The starting design was an antibody Fv directed at a 4'-phosphopantetheinyl transferase family protein from an unclassified Mesorhizobium.

Target sequence: MTANQRERALIARQTALPPDRLATLLFSAKETLFKGLYPVVRRFFGFDCAELRTPPANRCLRLHLTQTLCRELPAGESYDIRFNTTADWVLTWLAVHRLLRQA

Starting design: VH: EVQLVESGGALVQPGRSLRLSCAASGFTLSDLSMHWVRQAPGKGLEWVSGIRLISGSIGYADSVKGRFTISRDNAKNSLYLQVNSLRAEDTALYYCVKDGQDDDPGYYYPSALYYWGQGTLVTVSS VL: DIVMTQFPLSLPVTPGEPASISCRSSQSLVTFNGESLLDWYLQKPGQSPQLLIYLVSNRFSGVPDRFSGSGSGTDFTLKISRVEAEDVGVYYCMQSAGWPTFGQGTRLEIK

Here is the predicted structure of the unmutated complex.
Amino acid sequence: MTANQRERALIARQTALPPDRLATLLFSAKETLFKGLYPVVRRFFGFDCAELRTPPANRCLRLHLTQTLCRELPAGESYDIRFNTTADWVLTWLAVHRLLRQA
Amino acid sequence: EVQLVESGGALVQPGRSLRLSCAASGFTLSDLSMHWVRQAPGKGLEWVSGIRLISGSIGYADSVKGRFTISRDNAKNSLYLQVNSLRAEDTALYYCVKDGQDDDPGYYYPSALYYWGQGTLVTVSS
Amino acid sequence: DIVMTQFPLSLPVTPGEPASISCRSSQSLVTFNGESLLDWYLQKPGQSPQLLIYLVSNRFSGVPDRFSGSGSGTDFTLKISRVEAEDVGVYYCMQSAGWPTFGQGTRLEIK
């Protein structure tokens, strides 16, 4: 079973979402994390740098870093990606302890 | 100009407590990861505690966990280390250290610990 | 914790001759990008530590080019091609793949 198949199975345990919405939610969650961390890392890193290890709780996906991205972002660190879904779309967002300082 | 000035070190008996302070100027302390590093007389460097910028994670060396508490006061632009239940092996010069992310040359890597204060001396003696 | 081991711990050197300091970590310091989170610091007598080399091989501003760093993963080396009197002090490697930990230090002395 691929990592993606395993992650979608975790989401399915706690949600009644159809398969295409499970894939969309997982993709959206990882994209949200990538965009939130990119200003710190400032290098491209792939979706294999994060994984879901537990089922969602309270409309939250907890993603764990599988590799150290930089000094501030060590492997094993986790981030809570909040989500909401409708028939037509998926929304995900990330709350961090610190907003990006000055562009 | 970046400055870090530590204070609060003293000669104390075992079991006592101190509050170490680090006043920062030339930068906003809350914009960076900060650390305490100590050096016992004639010994090497030992990381004690830190606060990560992005995650907000706080860490402690095993030797001080449960006895020391790191904190910061953004209004005073200051970092603190509450050092409780002091032991003889805590005798050291305590440095406040800035993780120097502000000096990146156009791409971001976490930089090294390159701004160190002069240190404040804690001596624990019966 | 990631343990950092330095060798040698004491390094007497004749001025003008090369010096080499080894550092080994108990686990890999590599990031997703293949870089290793290993820095070198110099503490001169009576001073606070100062950054010498970051990310294995990058000299910090003002560091002479006689200093070079190399290595990857778990094994790292600091070299001084020609030791000068101002190089006296204690050299530390440090990892930041987790919370920082330092090597024991290498005391470089002129003999």

All structures and binding changes described here came from computation, and none was measured in the lab. Antibody residues carry the prefix H: or L: for the heavy or light chain, numbered sequentially along each, and unprefixed residues are the target's.

The Fv sat around the target loop spanning Q67 to P74. H:S111, L:D39 and L:S96 converged on R71, H:S33 hydrogen-bonded to E72, and H:S55 and H:S57 bonded to E77 on the adjoining strand. L:F32 lay against V41, F45 and L69, while H:D31 formed salt bridges with R98 and R101 near the C-terminus.

The first candidate, H:R52Y, was a poorer predicted binder than the start. The arginine, in CDR-H2, had hydrogen-bonded to the backbone of R71 and rested on P74. With tyrosine the complex could not be modelled reliably, so any explanation is an inference, but a rigid ring may lack arginine's reach.

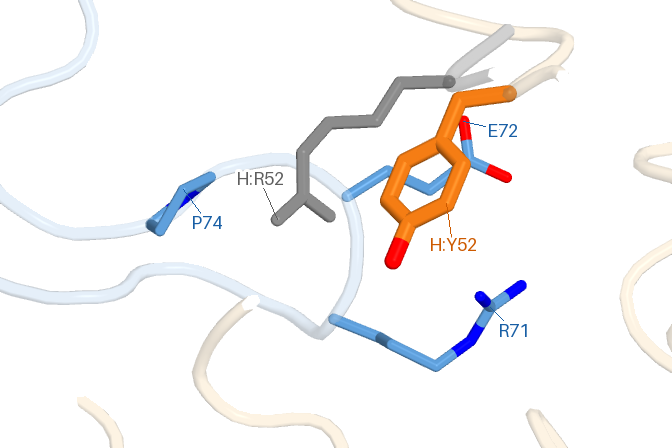
H:R52Y beside R71, E72 and P74, with the old side chain gray, the new one orange and target residues blue. In every panel, a dashed line is a polar contact in that particular model; the text follows the consensus of the predictions, so the two can differ.

H:R52V was also predicted to impair binding, again without a dependable placement. Valine is short and has no side-chain donor, so it could not replace the bond to the R71 backbone. Bulk alone was thus unlikely to be the problem.

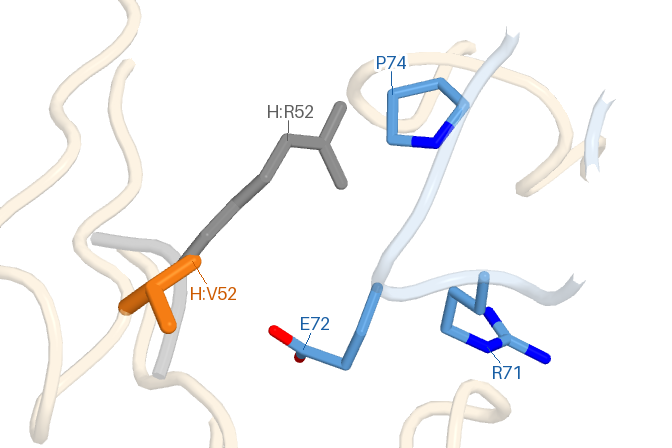
H:R52V laid onto the earlier pose, near R71, E72 and P74.

H:Y108F, in CDR-H3, left predicted binding about the same. Tyrosine had touched V40, V41 and R42, whereas phenylalanine kept only V40, and the salt bridge from H:D31 to R98 disappeared. The hydroxyl seemed to matter little, and the starting design was kept.

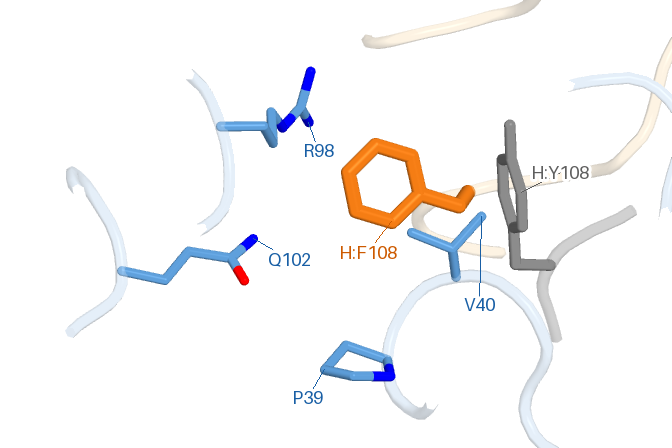
H:Y108F near P39, V40 and R98, with the old binder laid onto the new pose.

H:S30R, in CDR-H1, was predicted to improve binding and became the working design. Serine had bonded to R98 through its backbone, while the longer arginine reached the backbone of P39, despite the like charge of nearby R42. H:L32 settled against V40 and E72, and H:L53 traded its bond to E72 for a backbone pairing with R98. H:R52 let go of the R71 backbone and now formed a salt bridge with E77. The benefit may have come from this wider rearrangement as much as from the new bond.

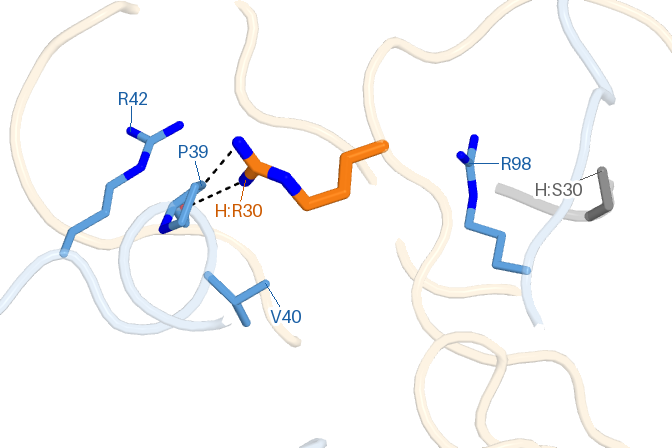
H:S30R near P39, V40, R42 and R98, with the old binder laid onto the new pose.

L:L37Y was expected to be a much weaker binder than the working design. This CDR-L1 leucine had nestled against C70 and R71, and the mutant had no trustworthy binding mode. A larger ring probably crowded the central loop.

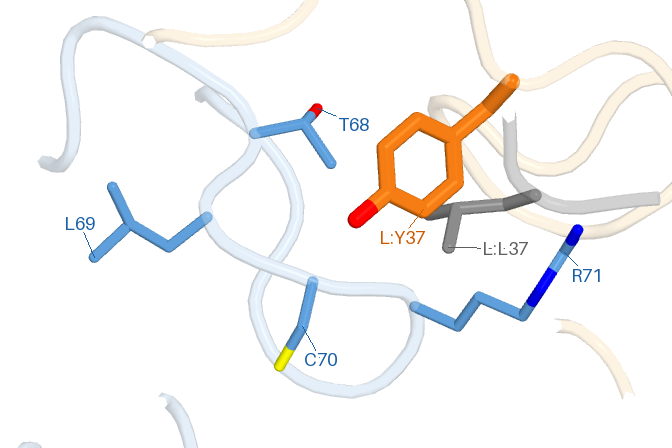
L:L37Y beside T68, L69, C70 and R71.

Together, H:G26A, H:S55Y and H:L113I gave a poorer predicted binder. Position H:26 lost its backbone bond to R101. Tyrosine at H:55 kept contact with Y79 but gave up serine's bonds to E77 and H97, and H:113 had no lasting target contact before or after. H:L53 also left R98, though H:R52 gained a salt bridge with E72. The lost contacts plausibly outweighed that gain, but no single mutation could be blamed.

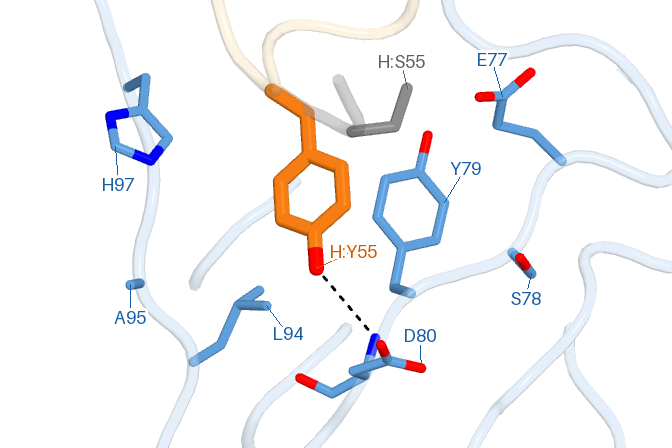
H:S55Y near E77, Y79 and H97.

The combination of H:R52L, H:S111G and L:A97G was predicted to impair binding severely, and its placement was uncertain. Leucine could not keep the salt bridge with E77, and glycine removed the H:S111 side chain that had leaned on R71. L:A97 had only grazed T68 and P74. Losing the arginine was a likely cause, though the glycines may also have loosened their loops.

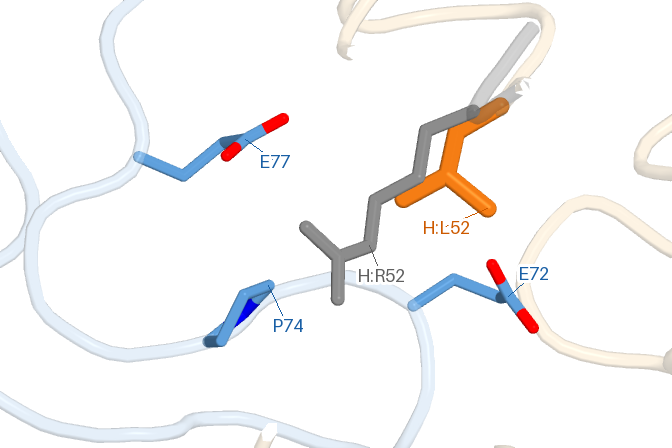
H:R52L laid onto the earlier pose, near E72, P74 and E77.

H:R52Q alone was a far poorer predicted binder, with no well-defined complex. Glutamine can donate hydrogen bonds, but it is shorter than arginine and neutral. This suggested that polarity was not enough beside P74 and E77, and that length and positive charge counted.

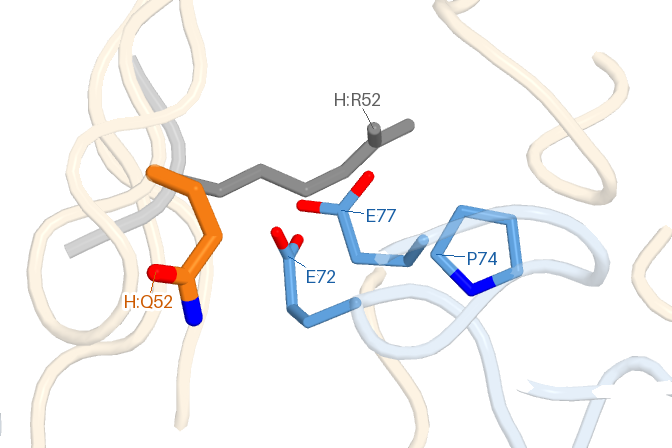
H:R52Q laid onto the earlier pose, near E72, P74 and E77.

A candidate carrying H:S57G, L:T31A and L:A97V was expected to be a weaker binder. Glycine gave up the hydrogen bond to E77, and alanine at L:31 held T68 but lost L69. Valine at L:97 gained packing and a backbone bond with T68. The Fv shifted, bringing L:N33 against L69 and C70 while L:F32 left V41 and met C49. The new contacts apparently did not make up for the old ones.

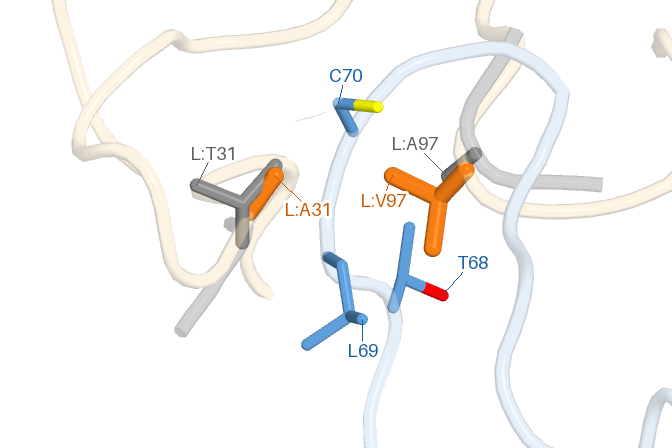
L:T31A and L:A97V beside T68, L69 and C70.

H:L29V, H:R52Y and H:Y108T together were predicted to impair binding greatly and left the docking unresolved. H:L29 had made no consistent contact, H:Y108 had by now moved against C70, and H:R52 had held P74 and E77. Since H:R52Y had been unfavorable by itself in the starting design, it was the leading suspect.

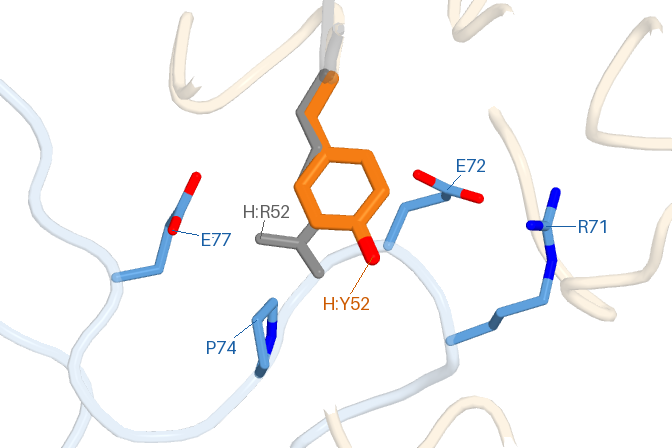
H:R52Y laid onto the earlier pose, near R71, E72, P74 and E77.

H:S111P, in CDR-H3, was a poorer predicted binder. Proline kept the backbone bond to R71 but lost serine's packing against it. Elsewhere, H:L32 left V40 and H:L53 lost its pairing with R98, although new contacts formed with F44, E72 and L73. A stiffer loop may have changed how the heavy chain seated.

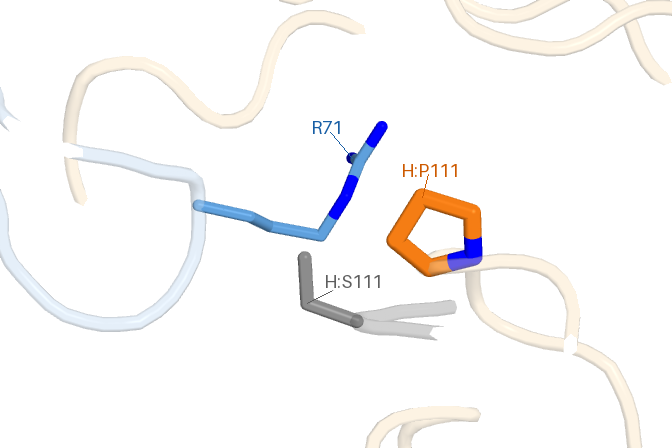
H:S111P beside R71.

L:S96T, in CDR-L3, was expected to be a stronger binder and joined H:S30R in the working design. By this stage the serine merely touched R71, and threonine restored the hydrogen bond seen at the start. Its extra methyl group may have helped orient the hydroxyl. H:L29 also gained a backbone bond to R98.

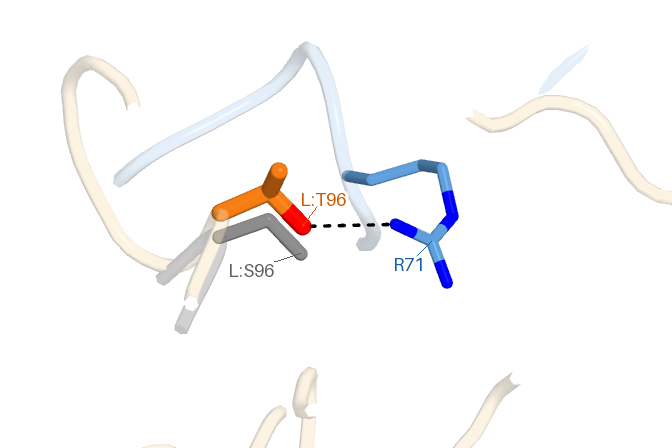
L:S96T beside R71.

Adding H:L29G, H:D99L and H:A112Q gave a better predicted binder, and all three were carried forward. H:D99 had placed a negative charge at the edge of E72, whereas leucine lay against both R71 and E72. H:A112 had scarcely reached R71, but glutamine packed along it and bonded to the backbone of V40. Position H:29 lost its bond to R98. The Fv repositioned, with H:L53 leaving R98 and both H:H35 and H:R52 gaining hydrogen bonds to E72. Relieving repulsion and filling space probably helped, but no mutation was tested alone.

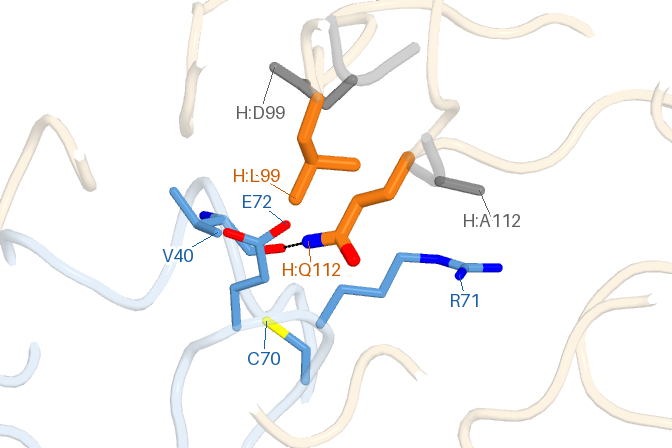
H:A112Q and H:D99L near V40, C70, R71 and E72, with the old binder laid onto the new pose.

H:S55A made no appreciable difference to predicted binding and was not adopted. Alanine lost the hydrogen bond to E77 but still fitted against E77 and Y79. The hydroxyl seemed dispensable, perhaps because H:R52 and H:S57 also engaged that glutamate.

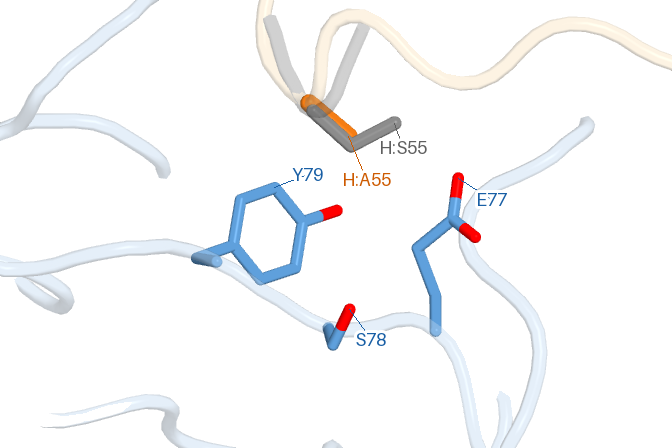
H:S55A beside E77, S78 and Y79.

H:Y114H, in CDR-H3, was predicted to impair binding. Tyrosine had both touched and hydrogen-bonded to E72, while the shorter histidine bonded to R71 instead. The Fv moved, gaining contacts with R42 and R43 but losing the bonds from H:H35 and H:R52 to E72. Tyrosine thus appeared to support the whole network around that glutamate.

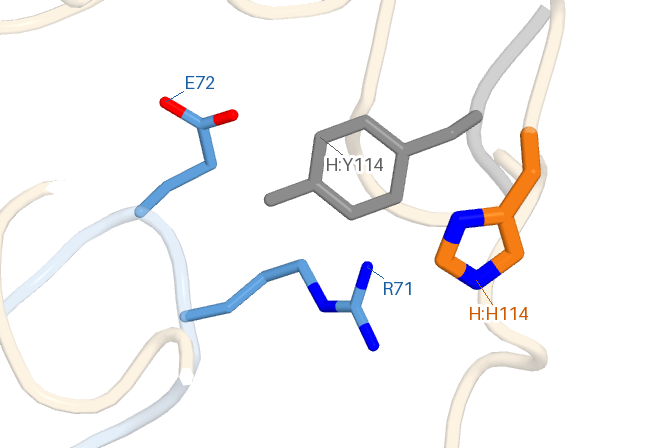
H:Y114H beside R71 and E72.

The best design overall carried H:L29G, H:S30R, H:D99L, H:A112Q and L:S96T. It was a far better predicted binder than the start, although its interface was modelled with only moderate confidence.

Final design: VH: EVQLVESGGALVQPGRSLRLSCAASGFTGRDLSMHWVRQAPGKGLEWVSGIRLISGSIGYADSVKGRFTISRDNAKNSLYLQVNSLRAEDTALYYCVKLGQDDDPGYYYPSQLYYWGQGTLVTVSS VL: DIVMTQFPLSLPVTPGEPASISCRSSQSLVTFNGESLLDWYLQKPGQSPQLLIYLVSNRFSGVPDRFSGSGSGTDFTLKISRVEAEDVGVYYCMQTAGWPTFGQGTRLEIK

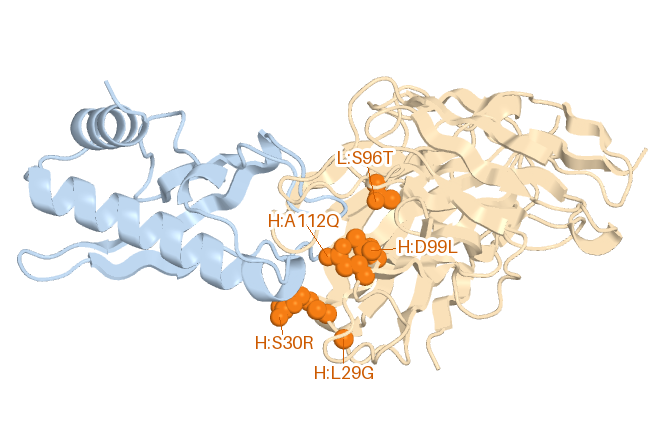
The final complex, with the target pale blue, the binder pale orange and side chains that differ from the start shown as orange spheres.

On this target, the predictions favor a binder that encloses R71 and E72. Around R71, they favor threonine at L:96, leucine at L:37 and serine at H:111, with L:D39 supplying the counter-charge. Around E72 and E77, they favor arginine at H:52, supported by hydrogen-bond donors at H:33, H:35 and H:57 and tyrosine at H:114. Leucine at H:99 and glutamine at H:112 suited this core, with evidence only as a group with H:L29G. At the edges, L:F32 covered the hydrophobic patch around V41 and F45, and H:D103 and L:E35 paired with R42 and R43. Arginine was favored at H:30, though its bond to P39 did not persist, and either serine or alanine served at H:55. The predictions argue against replacing H:R52, tyrosine at L:37, proline at H:111, histidine at H:114 and, more tentatively, an acidic side chain next to E72.